Single-residue swaps in a nanobody designed against a helix-turn-helix protein

The target was a helix-turn-helix domain-containing protein from Schaedlerella, with the sequence: MQALIRKAEMDYCRSVRTLSRTNSRNTLVKRCKNMVYQQLHSRITSKDLAEQLEVSQSYLSRLFVREEGMKLTNYIAHVKIEAAKKKLLYTRDSYEEIAYALGFSTQSHFGQVFKKYAGMTPGQYQKLYRN

The starting nanobody, numbered sequentially along its chain, was: QVQLQESGGGLVQAGGSLRLSCAASGHTYDLYAVGWFRQAPGKEREFVGAISLFDGRTSYADSVKDRFTISRDNAKNTVYLEMNNLKPEDTAVYYCAAATTPPPTYTAASPYNYWGQGTQVTVSS

Here is the predicted structure of the unmutated complex.
Amino acid sequence: MQALIRKAEMDYCRSVRTLSRTNSRNTLVKRCKNMVYQQLHSRITSKDLAEQLEVSQSYLSRLFVREEGMKLTNYIAHVKIEAAKKKLLYTRDSYEEIAYALGFSTQSHFGQVFKKYAGMTPGQYQKLYRN
Amino acid sequence: QVQLQESGGGLVQAGGSLRLSCAASGHTYDLYAVGWFRQAPGKEREFVGAISLFDGRTSYADSVKDRFTISRDNAKNTVYLEMNNLKPEDTAVYYCAAATTPPPTYTAASPYNYWGQGTQVTVSS
């Protein structure tokens, strides 16, 4: 009787401690952000990230906006464009090479995304900030 | 479209504290940064501080750096300006502004696409 009660108390405490230590929503978003950086070289979609995290795409998208204040798709684009800015300033890579290195299928698409999320073209950015 | 509404302004004695809120509505998840600017009568609008919604980094004008703090509540789509140790020279209309792309410099007003109507802060001696 006492040993069984003590085991039940230990199992409950272990459960509560696990839930207290693991904020699955914060951990999920943190893992998602890390995955975006780790997969920067490839085409990243919210669908692919949700599959890898074993959650629905809609759940991940809603949670990400709630926790980060930004759409996951916008976050992915900003991470890629920040990497593109560094490549434009500190390497001799062509715009085509940068586009493919960051998982864009074409230079044209890269240019459109760069302008949308940086507010200017890659050429304009390079002219303004390259030493 | 994004709409910004400031609140929390008022009259306060020198040395006092005040917290301003900038509530955003509309397509708020397209925003990159929120800045605070102020304009005293007869003076040019000046930068107070900003926060990046991308990485949470803050920056401040030298005149307010140790007295003002910017924070955010993403669930409420609200950015706060906590002002401590207020001085009469802090008297101004305070505006929040939002940008959809990274500003080349956070201190310039032109990169900010959306502006609130402003809230008056008056610091009496």

All structures and outcomes described here were predicted computationally, and none has been tested by experiment.

The first variant placed leucine in place of Tyr29 in the binder's CDR1 loop and was predicted to bind worse than its parent, the starting design. The tyrosine had rested against target Met70 and Lys71, while its backbone hydrogen bonded to target Asn74. With leucine, the nanobody could not be placed reliably. Since leucine offers the same backbone groups, the loss of the broad aromatic side chain was the likely cause.

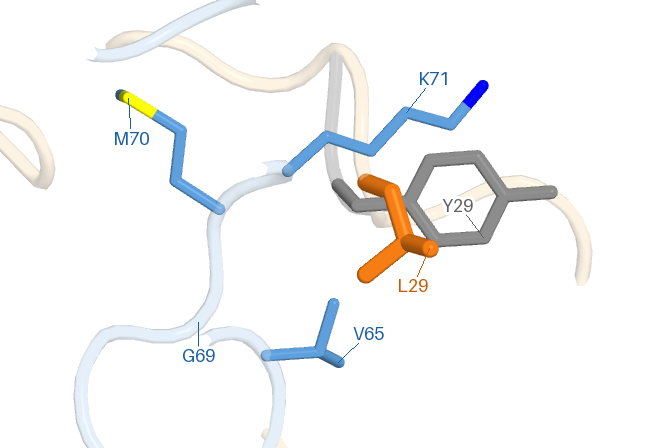
Leucine (orange) in place of Tyr29 (gray), with target Val65, Gly69, Met70 and Lys71 in blue. Throughout, dashed lines are the polar contacts of just the one model drawn; the text goes by what most predictions agree on, which may be fewer bonds.

With tryptophan in place of Phe54 in CDR2, the modelled interface deteriorated sharply. The phenyl ring had lain against target Met70, Tyr75, His78, Val79 and Glu82, a partly hydrophobic patch formed mostly by one helix. The variant had no dependable binding pose, suggesting that the larger indole did not fit this patch.

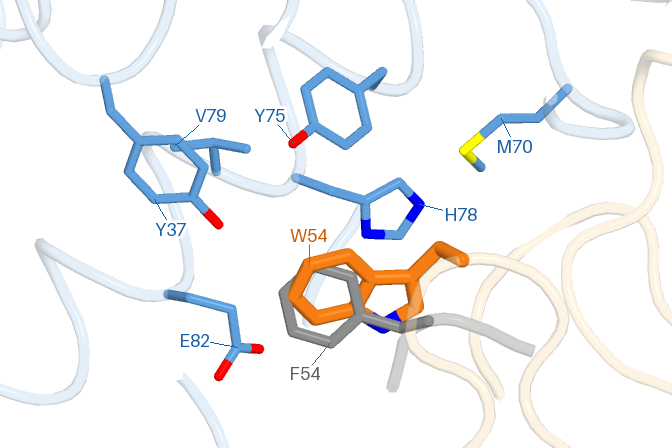
Tryptophan in place of Phe54, with target Tyr37, Met70, Tyr75, His78, Val79 and Glu82.

Leucine in place of Phe54 was predicted to bind far more weakly, and its position on the target was uncertain. Leucine is hydrophobic, but it is smaller than phenylalanine and branched where the ring is flat. Hydrophobicity alone therefore seemed insufficient to reproduce the packing against target Tyr75, His78 and their neighbours.

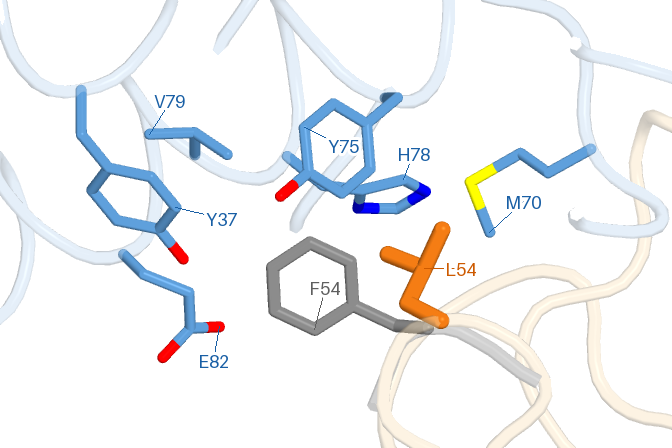
Leucine in place of Phe54, laid onto the parent's pose, near target Met70, Tyr75, His78, Val79 and Glu82.

In CDR1, serine in place of Tyr32 was predicted to be strongly deleterious. The tyrosine had leaned on target His78, and without it no convincing complex emerged. Serine retains a hydroxyl but is much shorter, so it probably could neither reach the histidine nor cover it as a ring can.

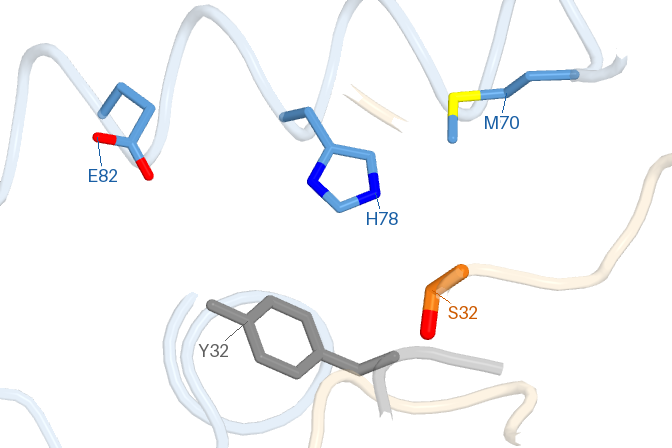
Serine in place of Tyr32, with target Met70, His78 and Glu82.

A variant with phenylalanine in place of Leu53, in CDR2, was predicted to bind better. Both side chains only grazed target Glu68 and Met70. Elsewhere, binder Phe54 lost its packing against target Met70, and the binder's framework Asn74 lost its packing against target Glu68. These contacts did not explain the gain. The swap was carried forward, and this variant became the parent.

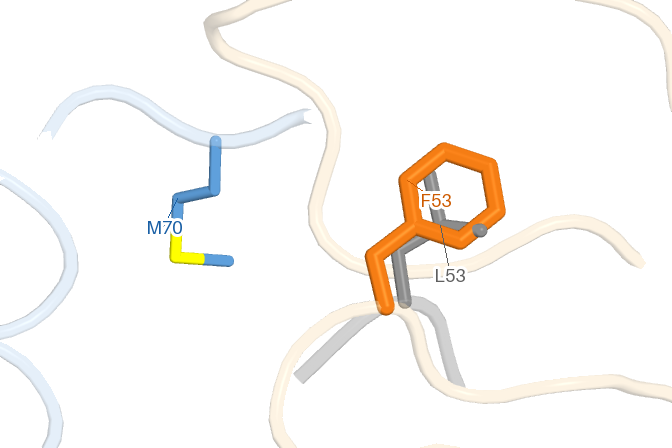
Phenylalanine in place of Leu53, beside target Met70.

Serine in place of Thr107 in CDR3 was predicted to be neutral. Neither residue kept up any contact with the target, so removing the threonine methyl group presumably took nothing from the interface. The swap was not retained.

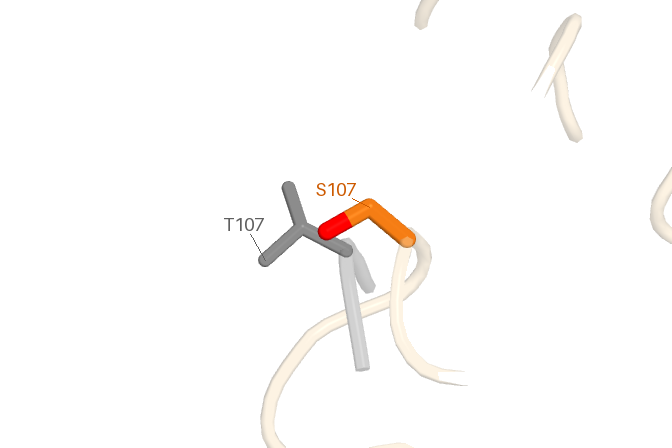
Serine in place of Thr107, with no target residue close enough to be drawn.

When serine stood in place of Asp30 in CDR1, the nanobody was predicted to bind much worse. The aspartate had formed a hydrogen bond with target Asn74, whereas the variant could not be docked with any certainty. Serine can also form hydrogen bonds, so the reach or the negative charge of the carboxylate may have been what mattered.

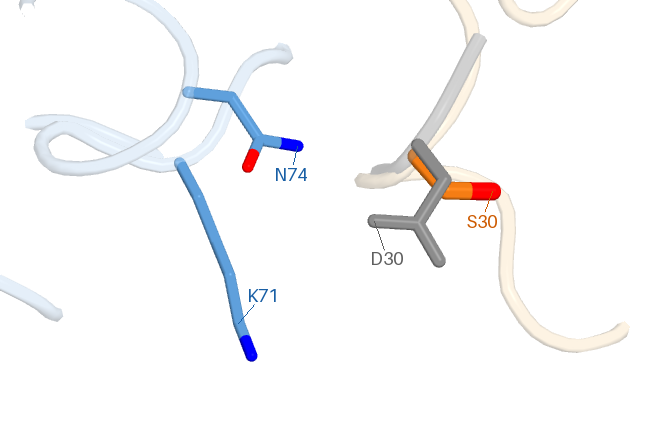
Serine in place of Asp30, with target Lys71 and Asn74.

Methionine in place of Pro102, in CDR3, caused the modelled interface to deteriorate severely. The proline had made only glancing contact with target His78, Glu82, Lys85 and Tyr117, yet the variant had no reliable pose. A long, nonpolar side chain may have been difficult to accommodate among these charged and polar groups.

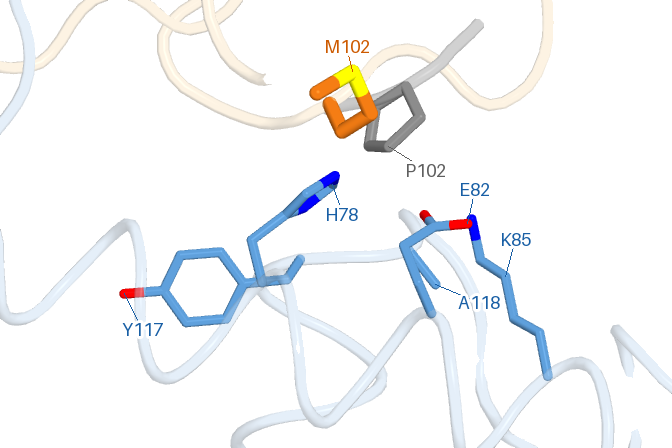
Methionine in place of Pro102, with target His78, Glu82, Lys85, Tyr117 and Ala118.

With tyrosine in place of Pro102, the design was predicted to bind far more weakly, and the arrangement of the two chains was uncertain. A phenolic hydroxyl could in principle pair with target Glu82 or Lys85, but it sits at the end of a bulky, rigid ring. Together with the methionine result, this suggested that room was limited.

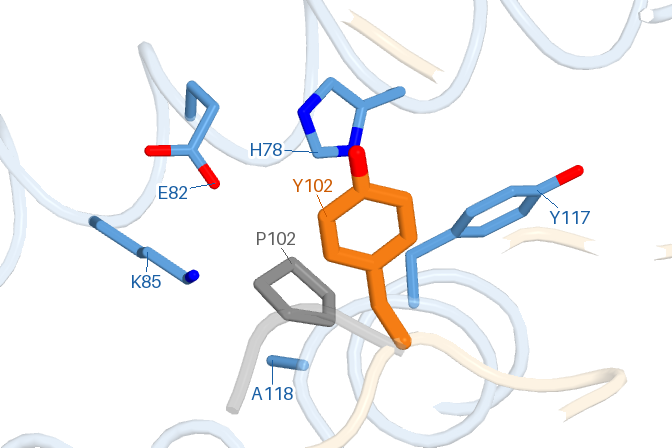
Tyrosine in place of Pro102, with target His78, Glu82, Lys85, Tyr117 and Ala118.

Phenylalanine in place of Tyr32 was predicted to bind worse. The new ring kept the contact with target His78 and also packed against target Met70, Asn74 and Tyr117, so wider contact did not make a better design. Because phenylalanine preserved a defined pose where serine had not, the ring appeared to do much of the work. The tyrosine hydroxyl seemed to add something, although the contacts did not show what.

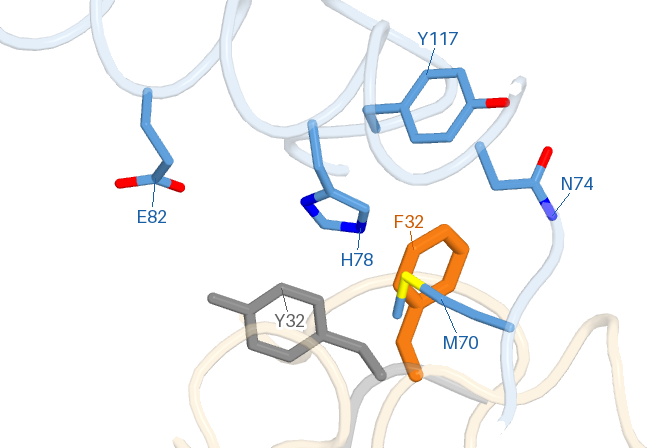
Phenylalanine in place of Tyr32, with target Met70, Asn74, His78, Glu82 and Tyr117.

Putting serine in place of Thr28 in CDR1 left the modelled interface about as good as before. The threonine had merely brushed target Gly69, and serine made no persistent contact. That marginal interaction appeared dispensable, and the parent stayed as it was.

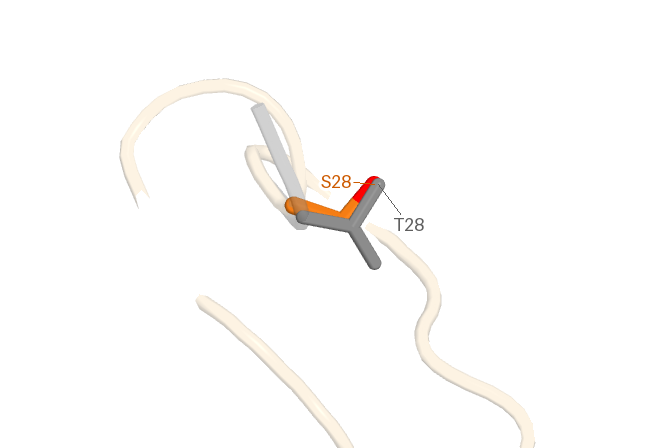
Serine in place of Thr28, with no target residue near enough to be shown.

Tryptophan in place of Phe54, now in the parent carrying Phe53, was predicted to be strongly deleterious. In this parent Phe54 sat against target Tyr75, His78, Val79 and Glu82, and enlarging it again left no trustworthy pose. The change of neighbour had apparently done nothing to make room for an indole.

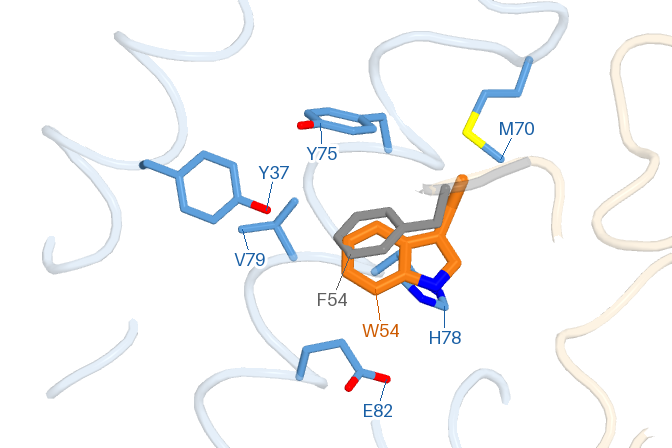
Tryptophan in place of Phe54, with target Tyr37, Met70, Tyr75, His78, Val79 and Glu82.

A variant bearing tyrosine in place of Phe54 was predicted to bind much worse. Although the swap added only a hydroxyl, the ring's packing against the target helix gave way to an ill-defined complex. The hydroxyl lengthens the side chain and is costly to withdraw from water, and either property could have been responsible.

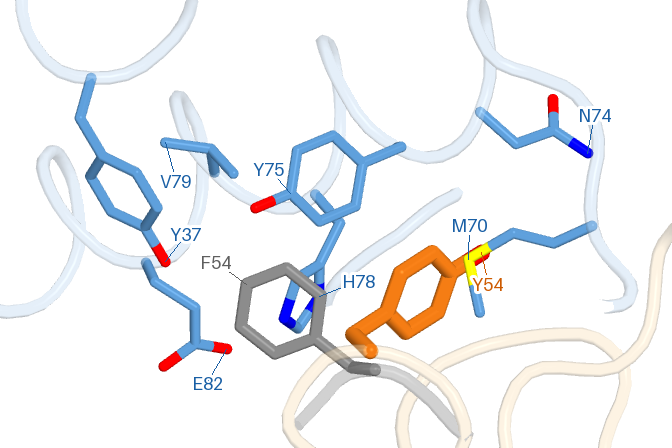
Tyrosine in place of Phe54, with target Tyr37, Met70, Asn74, Tyr75, His78, Val79 and Glu82.

With serine in place of Pro102, the modelled interface improved greatly. Where proline had only skimmed the surface, the serine side chain hydrogen bonded to target Glu82 and Lys85 and to the backbone of target Tyr117. Its own backbone also bonded to Lys85 and to the backbone of Tyr117. Proline has neither a polar side chain nor an amide hydrogen to donate, and serine probably succeeded by supplying both in a residue small enough to fit. This variant, carrying Phe53 and Ser102, became the parent.

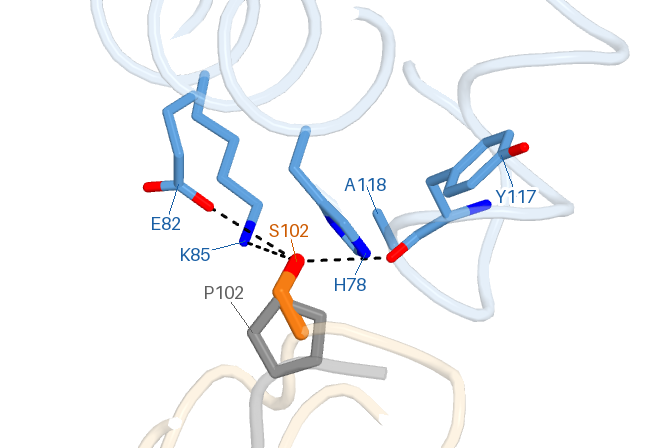
Serine in place of Pro102, with target His78, Glu82, Lys85, Tyr117 and Ala118.

Glutamine in place of Tyr32 was predicted to bind far more weakly than the new parent. It exchanged ring packing against target His78 for a hydrogen bond to that residue and contact with target Tyr117, while binder Pro104 gained contact with target Tyr125. However, binder Tyr29 lost its backbone hydrogen bond with target Lys71, and binder Thr101 no longer rested on target Tyr117 and Ala118. The aromatic ring may thus have helped to seat both CDR1 and CDR3.

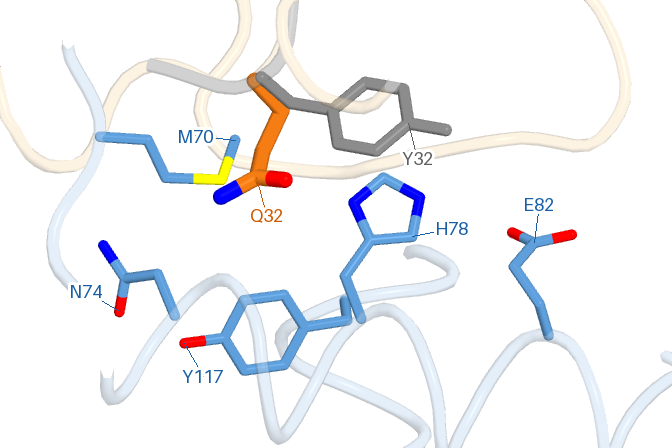
Glutamine in place of Tyr32, with target Met70, Asn74, His78, Glu82 and Tyr117.

Tyrosine in place of Phe54, this time alongside Ser102, was predicted to be highly deleterious. Here a pose was defined: the ring still lay against target Tyr75, His78, Val79 and Glu82, and it gained a hydrogen bond to target Tyr37. The contacts alone did not account for the decline. Possibly the new bond failed to repay the cost of fitting a polar group into this patch.

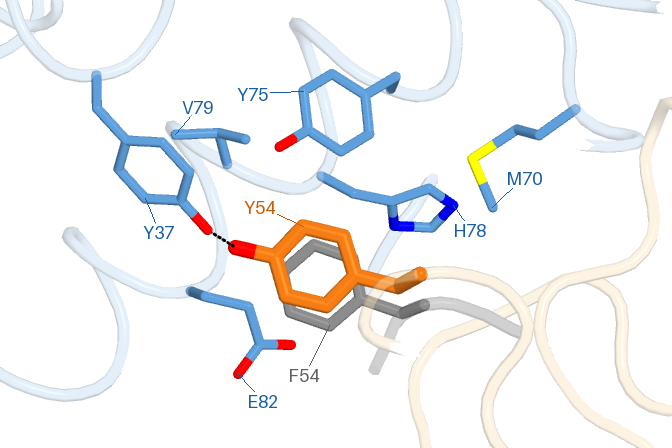
Tyrosine in place of Phe54, with target Tyr37, Met70, Tyr75, His78, Val79 and Glu82.

When arginine was put in place of Ser102, the modelled interface deteriorated markedly. Arginine formed a salt bridge with target Glu82 but gave up the serine's hydrogen bond network. The losses extended to the other loops, as binder Tyr29 lost its backbone bond with target Lys71, binder Asp30 its salt bridge with that lysine, and binder Phe54 its contact with target Glu82. The long side chain probably shifted the nanobody, and its positive charge may have been unwelcome near target Lys85.

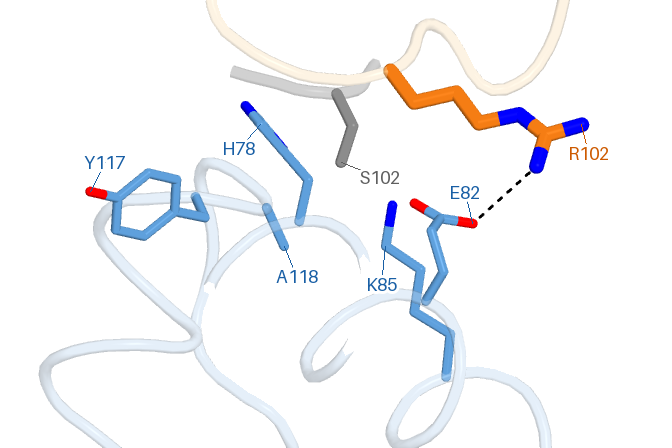
Arginine in place of Ser102, with target His78, Glu82, Lys85, Tyr117 and Ala118.

The best design overall carried phenylalanine in place of Leu53 and serine in place of Pro102. It was predicted to bind far better than the starting nanobody, and its interface was modelled with confidence. Its sequence was: QVQLQESGGGLVQAGGSLRLSCAASGHTYDLYAVGWFRQAPGKEREFVGAISFFDGRTSYADSVKDRFTISRDNAKNTVYLEMNNLKPEDTAVYYCAAATTSPPTYTAASPYNYWGQGTQVTVSS

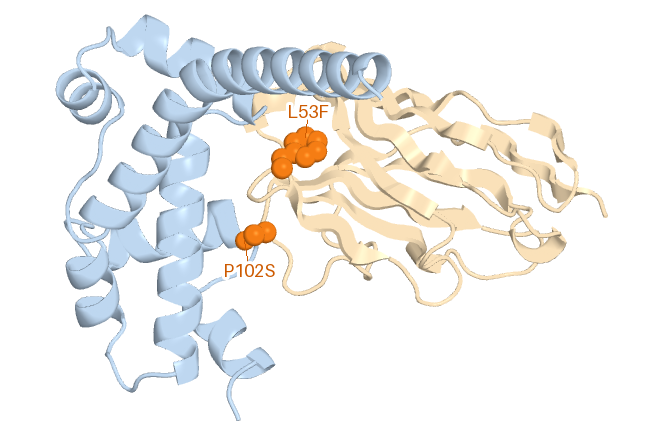
The whole final complex, with the target in pale blue, the binder in pale orange and the side chains of binder Phe53 and Ser102 as orange spheres.

Taken together, the predictions favored a binder that met this target with particular aromatic rings and a compact polar residue in CDR3. Binder position 54 was best served by phenylalanine against target Tyr75, His78, Val79 and Glu82, and position 32 by tyrosine against target His78. Tyrosine was preferred at binder position 29, where it packed against target Val65 and Lys71, and aspartate at position 30, where it paired with target Lys71 and Asn74. At position 102 the predictions favored serine, whose hydroxyl and backbone both engaged the site formed by target Glu82, Lys85 and Tyr117. Phenylalanine was preferred to leucine at position 53, for reasons that remained unclear. Binder Thr101 and Pro104 and the framework residues Arg72 and Asn74 also touched the target, but they were never varied.

The predictions disfavored removing the rings at binder positions 29, 32 and 54, enlarging or hydroxylating Phe54, giving up the hydroxyl of Tyr32 or the carboxylate of Asp30, and placing a large side chain at position 102. Serine at the peripheral positions 28 and 107 made little difference. A new hydrogen bond or salt bridge was not enough by itself, and in these models polar contacts paid off where a small residue could form a network of them while the surrounding aromatic packing stayed in place.